Substitutions in a minibinder against a DUF2642 domain-containing protein

The target was the DUF2642 domain-containing protein from Biomaibacter acetigenes.

Target sequence: MNLPENSKAEALLFGGENRIFLGHLREMIGSSIDVGLTSGIMISGRLVSVFVDHILVENPQGRYHIRLTTIEYVRRP

Starting minibinder sequence: SRLYSVEEASKIGLKVFKKMLKKKGLPPPSKKEIKAAKRFLRSIAKREPKGLSKTKAKLMTFEAFKLALFEGRGLPEPSGEEMEEALREIEKLL

All structures and binding effects described here were predicted computationally, and none is an experimental measurement.

(1) The first candidate combined I44F, L59F and M60F. Binder Ile44, in helix 2, lay against target Arg26, while in helix 3 Leu59 touched target Ile29 and Val48, and Met60 touched Ile29. Predicted binding was greatly reduced, and no reliable complex was obtained. Adjacent aromatic rings may have crowded the surface around Ile29, although the substitutions were not separated here.

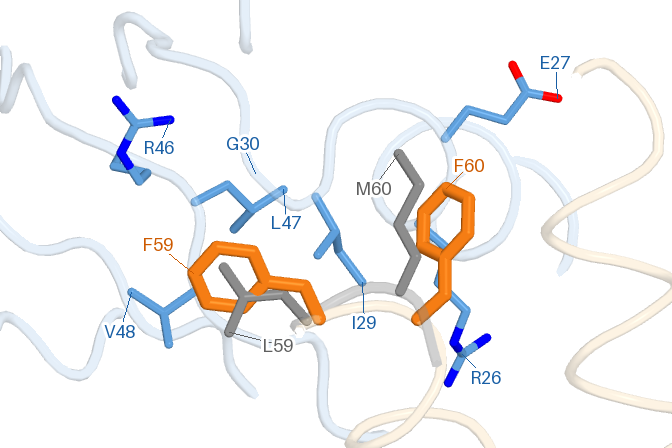
Substitutions L59F and M60F (old side chains gray, new ones orange), with target residues in blue, including Ile29 and Val48. Dashes in these pictures mark polar contacts in a single prediction; the description keeps to bonds found in a majority of the models.

(2) I44F was next made alone, at the binder position resting on target Arg26. Predicted binding was essentially unchanged. Phe44 kept that contact, suggesting room for a ring here and implicating L59F, M60F or both in the previous loss.

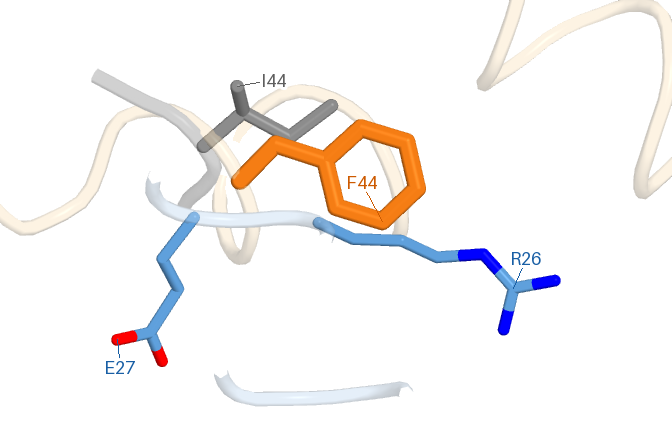
Substitution I44F with target Arg26 and Glu27.

(3) L67E placed an acid in binder helix 3, where Leu67 had packed against target Arg26. The modelled interaction got weaker. The candidate could not be positioned with confidence, but a likely cost was the loss of nonpolar contact with the arginine side chain.

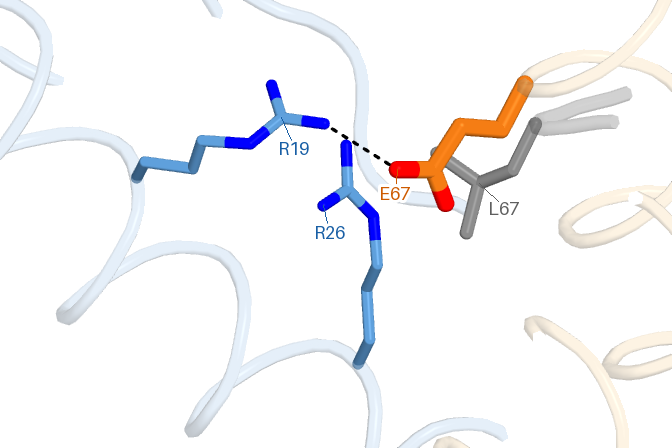
Substitution L67E with target Arg19 and Arg26.

(4) T55L, E77D and G80E were introduced together. Binder Thr55, in helix 3, touched target Arg46; the loop residue Glu77 lay against target Phe51 and hydrogen-bonded to the Val52 backbone; and Gly80, in helix 4, had no persistent partner. Predicted affinity increased substantially, and this candidate became the parent sequence. Leu55 and Asp77 preserved the earlier contacts, while Glu80 formed a salt bridge with target Arg63, which binder Glu84 already engaged. The added charge pair was a plausible source of the gain, but the other substitutions could also have contributed.

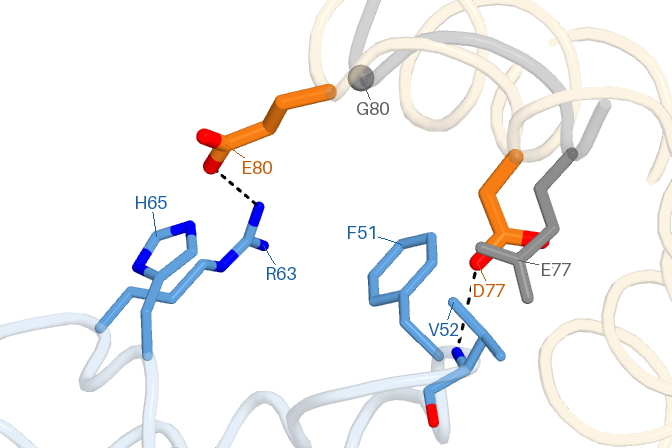
Substitutions E77D and G80E with target Phe51, Val52, Arg63 and His65.

(5) L67H exchanged the binder leucine lying against target Arg26 for histidine. Predicted binding was weaker than for the new parent sequence. His67 still touched Arg26, so the polar ring probably made a poorer packing surface than the aliphatic side chain.

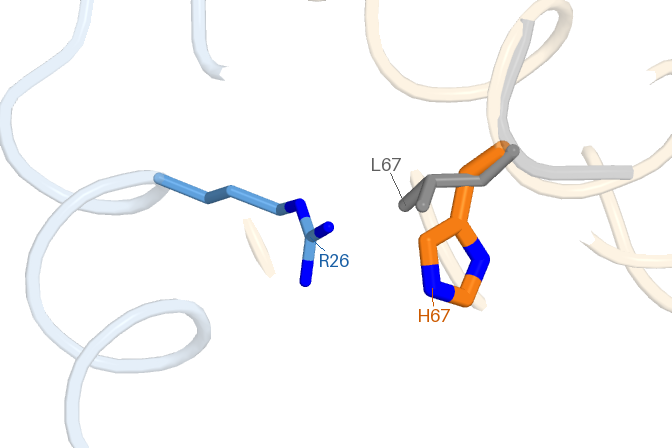
Substitution L67H with target Arg26.

(6) L59R, M60H and F62V altered binder helix 3. Leu59 and Met60 both contacted target Ile29, Leu59 also reached Val48, and Phe62 only grazed target Ser49. Predicted affinity decreased sharply, leaving no dependable binding geometry. Charged or polar groups were probably ill suited to the hydrophobic patch of Ile29 and Val48, though an effect of F62V could not be excluded.

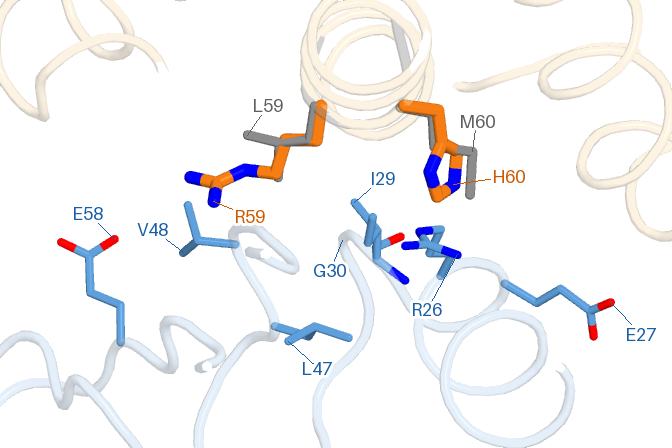
Substitutions L59R and M60H, superimposed on the parent complex, with target residues including Ile29, Val48 and Glu58.

(7) E71K reversed a charge in binder helix 3. Glu71 had formed a salt bridge with target Arg26 in the starting design, but in the parent sequence it only brushed Arg26, Val50, Phe51 and Val52. The modelled interaction got much weaker. Lys71 made no lasting target contact, although binder Lys66 gained a hydrogen bond to target Ser49. These contacts did not explain so large a loss; a less favorable charge near Arg26 was one possibility.

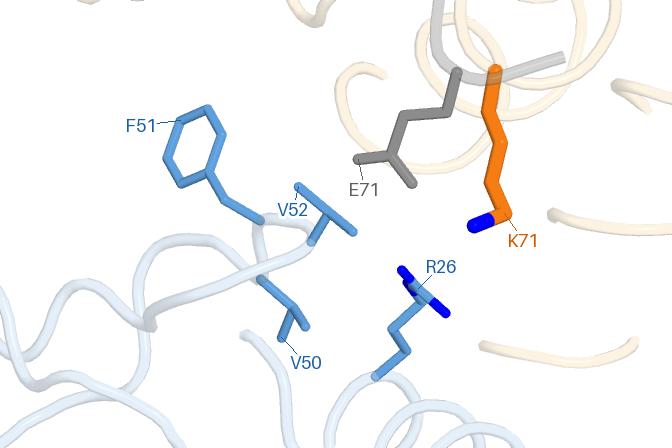
Substitution E71K with target Arg26, Val50, Phe51 and Val52.

(8) L67E was tested again, now in the parent sequence from candidate 4, where binder Leu67 still rested on target Arg26. Predicted binding was strongly reduced. Glu67 formed a salt bridge with Arg26, but the positive charge of binder Lys66 now also lay close to that arginine. Together with the histidine result, this suggested that nonpolar packing at position 67 was worth more than a charge pair.

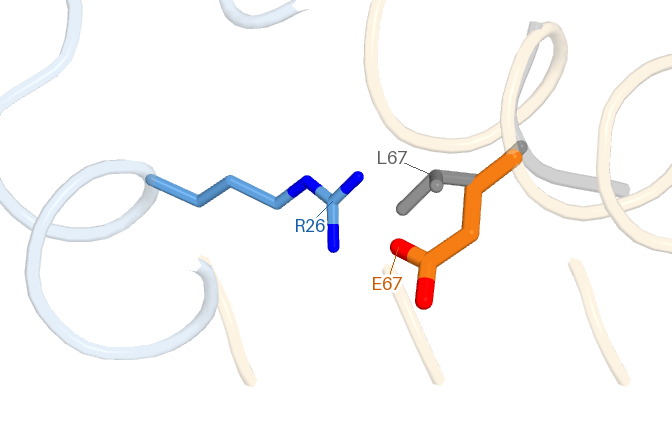
Substitution L67E with target Arg26.

(9) This candidate carried I44W, R47K and M83L. Binder Ile44 touched target Arg26; the loop residue Arg47 paired with target Glu27 while lying near the like-charged Arg76; and Met83, in helix 4, contacted target Phe51 and Leu56. Predicted affinity decreased. Trp44 reached both Arg26 and Glu27, but Lys47 lost the salt bridge while staying near Arg76, and Leu83 retained only Phe51. Elsewhere in the binder, Lys46 lost its packing and salt bridge with Glu27, Leu59 left target Ile29, and Lys66 approached Arg26. The interface appeared to have loosened in several places, with no single substitution identifiable as the cause.

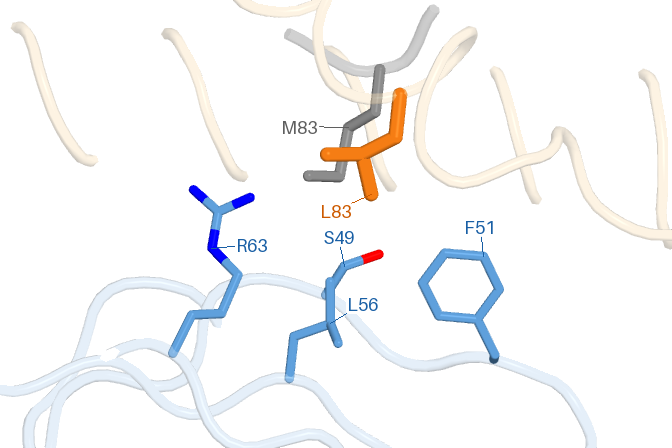
Substitution M83L with target Ser49, Phe51, Leu56 and Arg63.

(10) F62M, K66H and L67A were combined in binder helix 3. Phe62 made marginal contact with target Ser49, Lys66 hydrogen-bonded to the target Val50 backbone and lay against Phe51, and Leu67 packed on Arg26. Predicted binding was far weaker, and the binder's placement was uncertain. Histidine may have lacked the reach of lysine, and alanine the nonpolar surface of leucine, but their effects could not be distinguished.

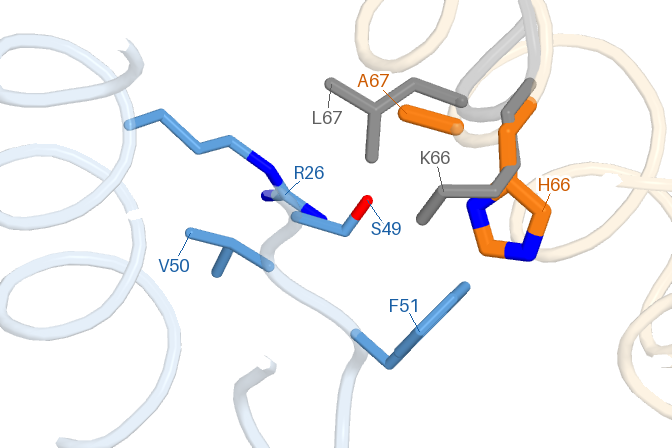
Substitutions K66H and L67A with target Arg26, Ser49, Val50 and Phe51.

(11) M83A shortened the binder side chain that contacted target Phe51 and Leu56. A large decrease in predicted affinity followed. Ala83 had no steady contact with the target, which suggested that methionine's reach into this hydrophobic patch was an important anchor for helix 4.

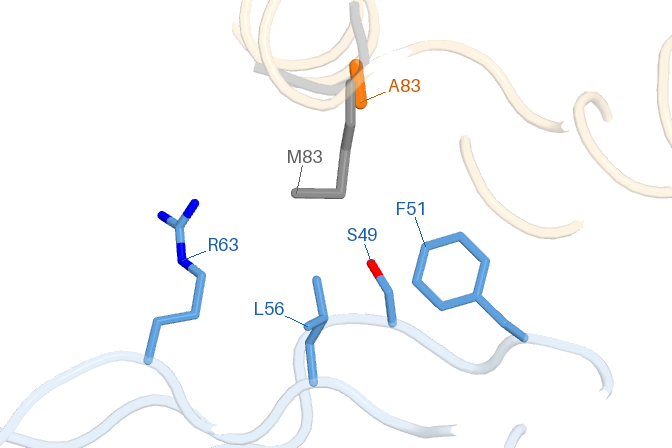
Substitution M83A with target Ser49, Phe51, Leu56 and Arg63.

(12) S43A removed a hydroxyl group from binder helix 2, where Ser43 only skimmed target Glu27. Predicted binding was reduced. Ala43 made the same faint contact, so the interface offered no clear explanation.

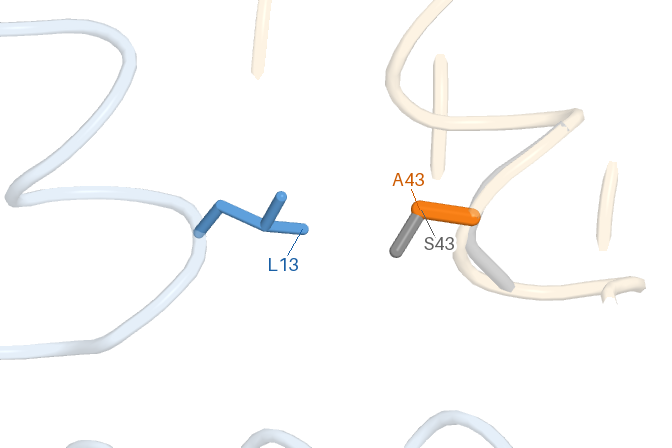
Substitution S43A with target Leu13, the parent binder being superimposed on the candidate's pose.

(13) K46R changed a binder loop residue that both packed against target Glu27 and formed a salt bridge with it. Predicted affinity stayed about the same, and the parent sequence was kept. Binder Arg46 reproduced both interactions, indicating that either long basic side chain could serve.

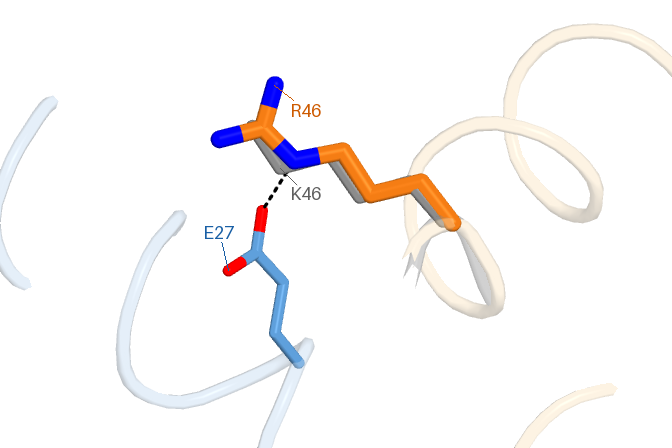
Substitution K46R with target Glu27.

(14) S43K, K66H and M83Q were made together. Binder Ser43 lightly touched target Glu27, Lys66 engaged the target Val50 backbone and Phe51, and Met83 lay on Phe51 and Leu56. The modelled interaction weakened greatly, and no trustworthy pose emerged. Glutamine probably suited the hydrophobic patch poorly, but K66H had also been present in candidate 10 and position 43 had proved sensitive, so any of them might have contributed.

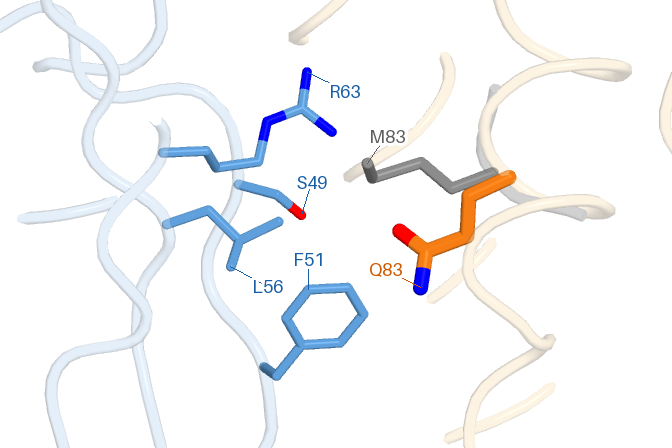
Substitution M83Q, overlaid on the parent complex, with target Ser49, Phe51, Leu56 and Arg63.

(15) K46Q, K56N and E80Q each replaced a charged binder residue with an amide. Lys46 paired with target Glu27; Lys56, in helix 3, lay against target Gly30 and hydrogen-bonded to Ser31; and Glu80 paired with target Arg63. Predicted binding was much weaker, with no well-defined complex. Neutral amides could not sustain the salt bridges, and asparagine may have been too short to reach Ser31, though the share of each was unresolved.

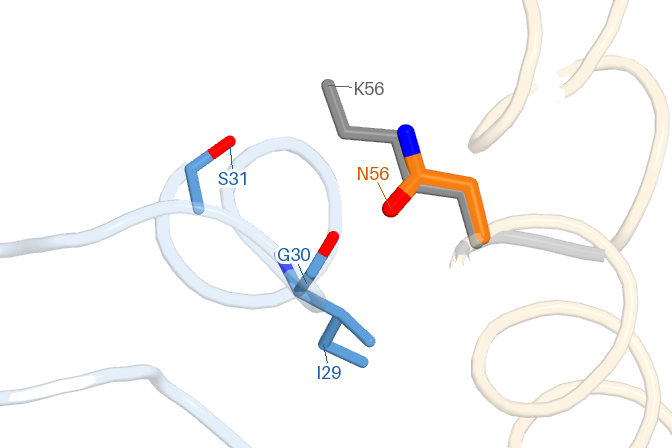
Substitution K56N, placed in the parent pose, with target Ile29, Gly30 and Ser31.

(16) K66L replaced the binder lysine that hydrogen-bonded to the target Val50 backbone and rested on Phe51. Predicted affinity fell steeply, and the binder could not be placed reliably. Leucine is shorter and has no side-chain donor, so the position probably needed both the reach and the amino group of lysine. The histidine-containing candidates were consistent with this reading.

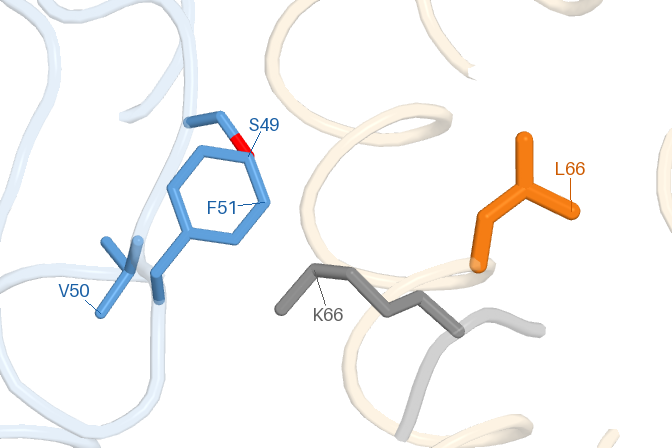
Substitution K66L with target Ser49, Val50 and Phe51.

(17) E63Q neutralized a residue in binder helix 3 that packed against target Arg26, Ile29 and Val50 and formed a salt bridge with Arg26. Predicted binding was improved, and the substitution was retained. Gln63 gave up the salt bridge but kept the packing, and gained hydrogen bonds to target Ser49 and the Val50 backbone. Unlike a carboxylate, an amide can donate to a backbone carbonyl, and it was probably also less costly to bury beside Ile29.

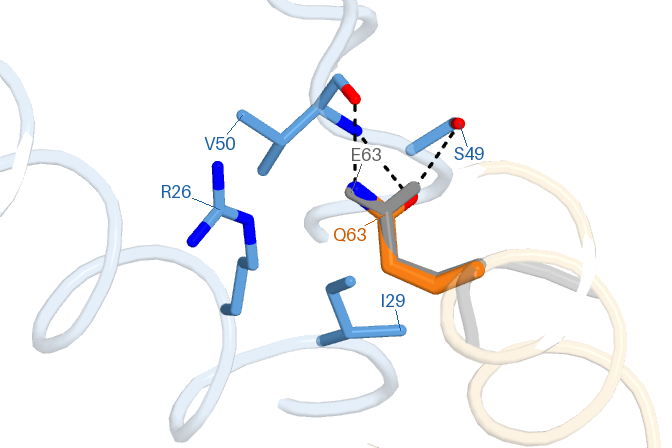
Substitution E63Q with target Arg26, Ile29, Ser49 and Val50.

Candidate 17 was the best design overall, carrying T55L, E63Q, E77D and G80E. Its predicted binding was much stronger than that of the starting design, and its interface was modelled with confidence. In this complex, binder Glu80 also hydrogen-bonded to target His65.

Final minibinder sequence: SRLYSVEEASKIGLKVFKKMLKKKGLPPPSKKEIKAAKRFLRSIAKREPKGLSKLKAKLMTFQAFKLALFEGRGLPDPSEEEMEEALREIEKLL

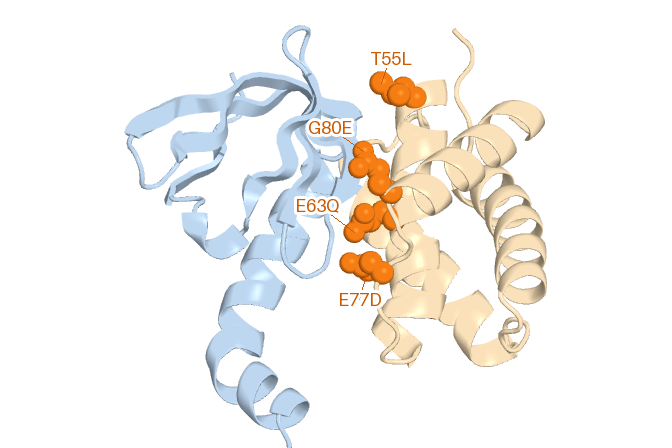
The final complex, with the target pale blue, the binder pale orange and side chains differing from the starting design as orange spheres.

For this target, the predictions favored nonpolar binder side chains at several sites: Leu67 against target Arg26, Met83 against Phe51 and Leu56, and, on evidence from combined substitutions only, Leu59 and Met60 over the Ile29 and Val48 patch. Binder position 44 accepted isoleucine or phenylalanine. Along the target's Ser49 and Val50, long hydrogen-bond donors were preferred, namely binder Gln63 and Lys66. Complementary charges flanked these sites, with lysine or arginine at binder position 46 and Arg47 facing target Glu27, and binder Glu80 and Glu84 facing target Arg63. Binder Leu55, Lys56 and Asp77 completed the interface, although none was tested alone.

The predictions argued against glutamate or histidine at binder position 67, lysine at 71, leucine at 66 and alanine at 43 or 83, and less directly against aromatic or polar replacements at 59 and 60. A salt bridge to target Arg26 was not sufficient in itself: at both positions 63 and 67, the modelled interaction was stronger with a neutral side chain that fitted its surroundings.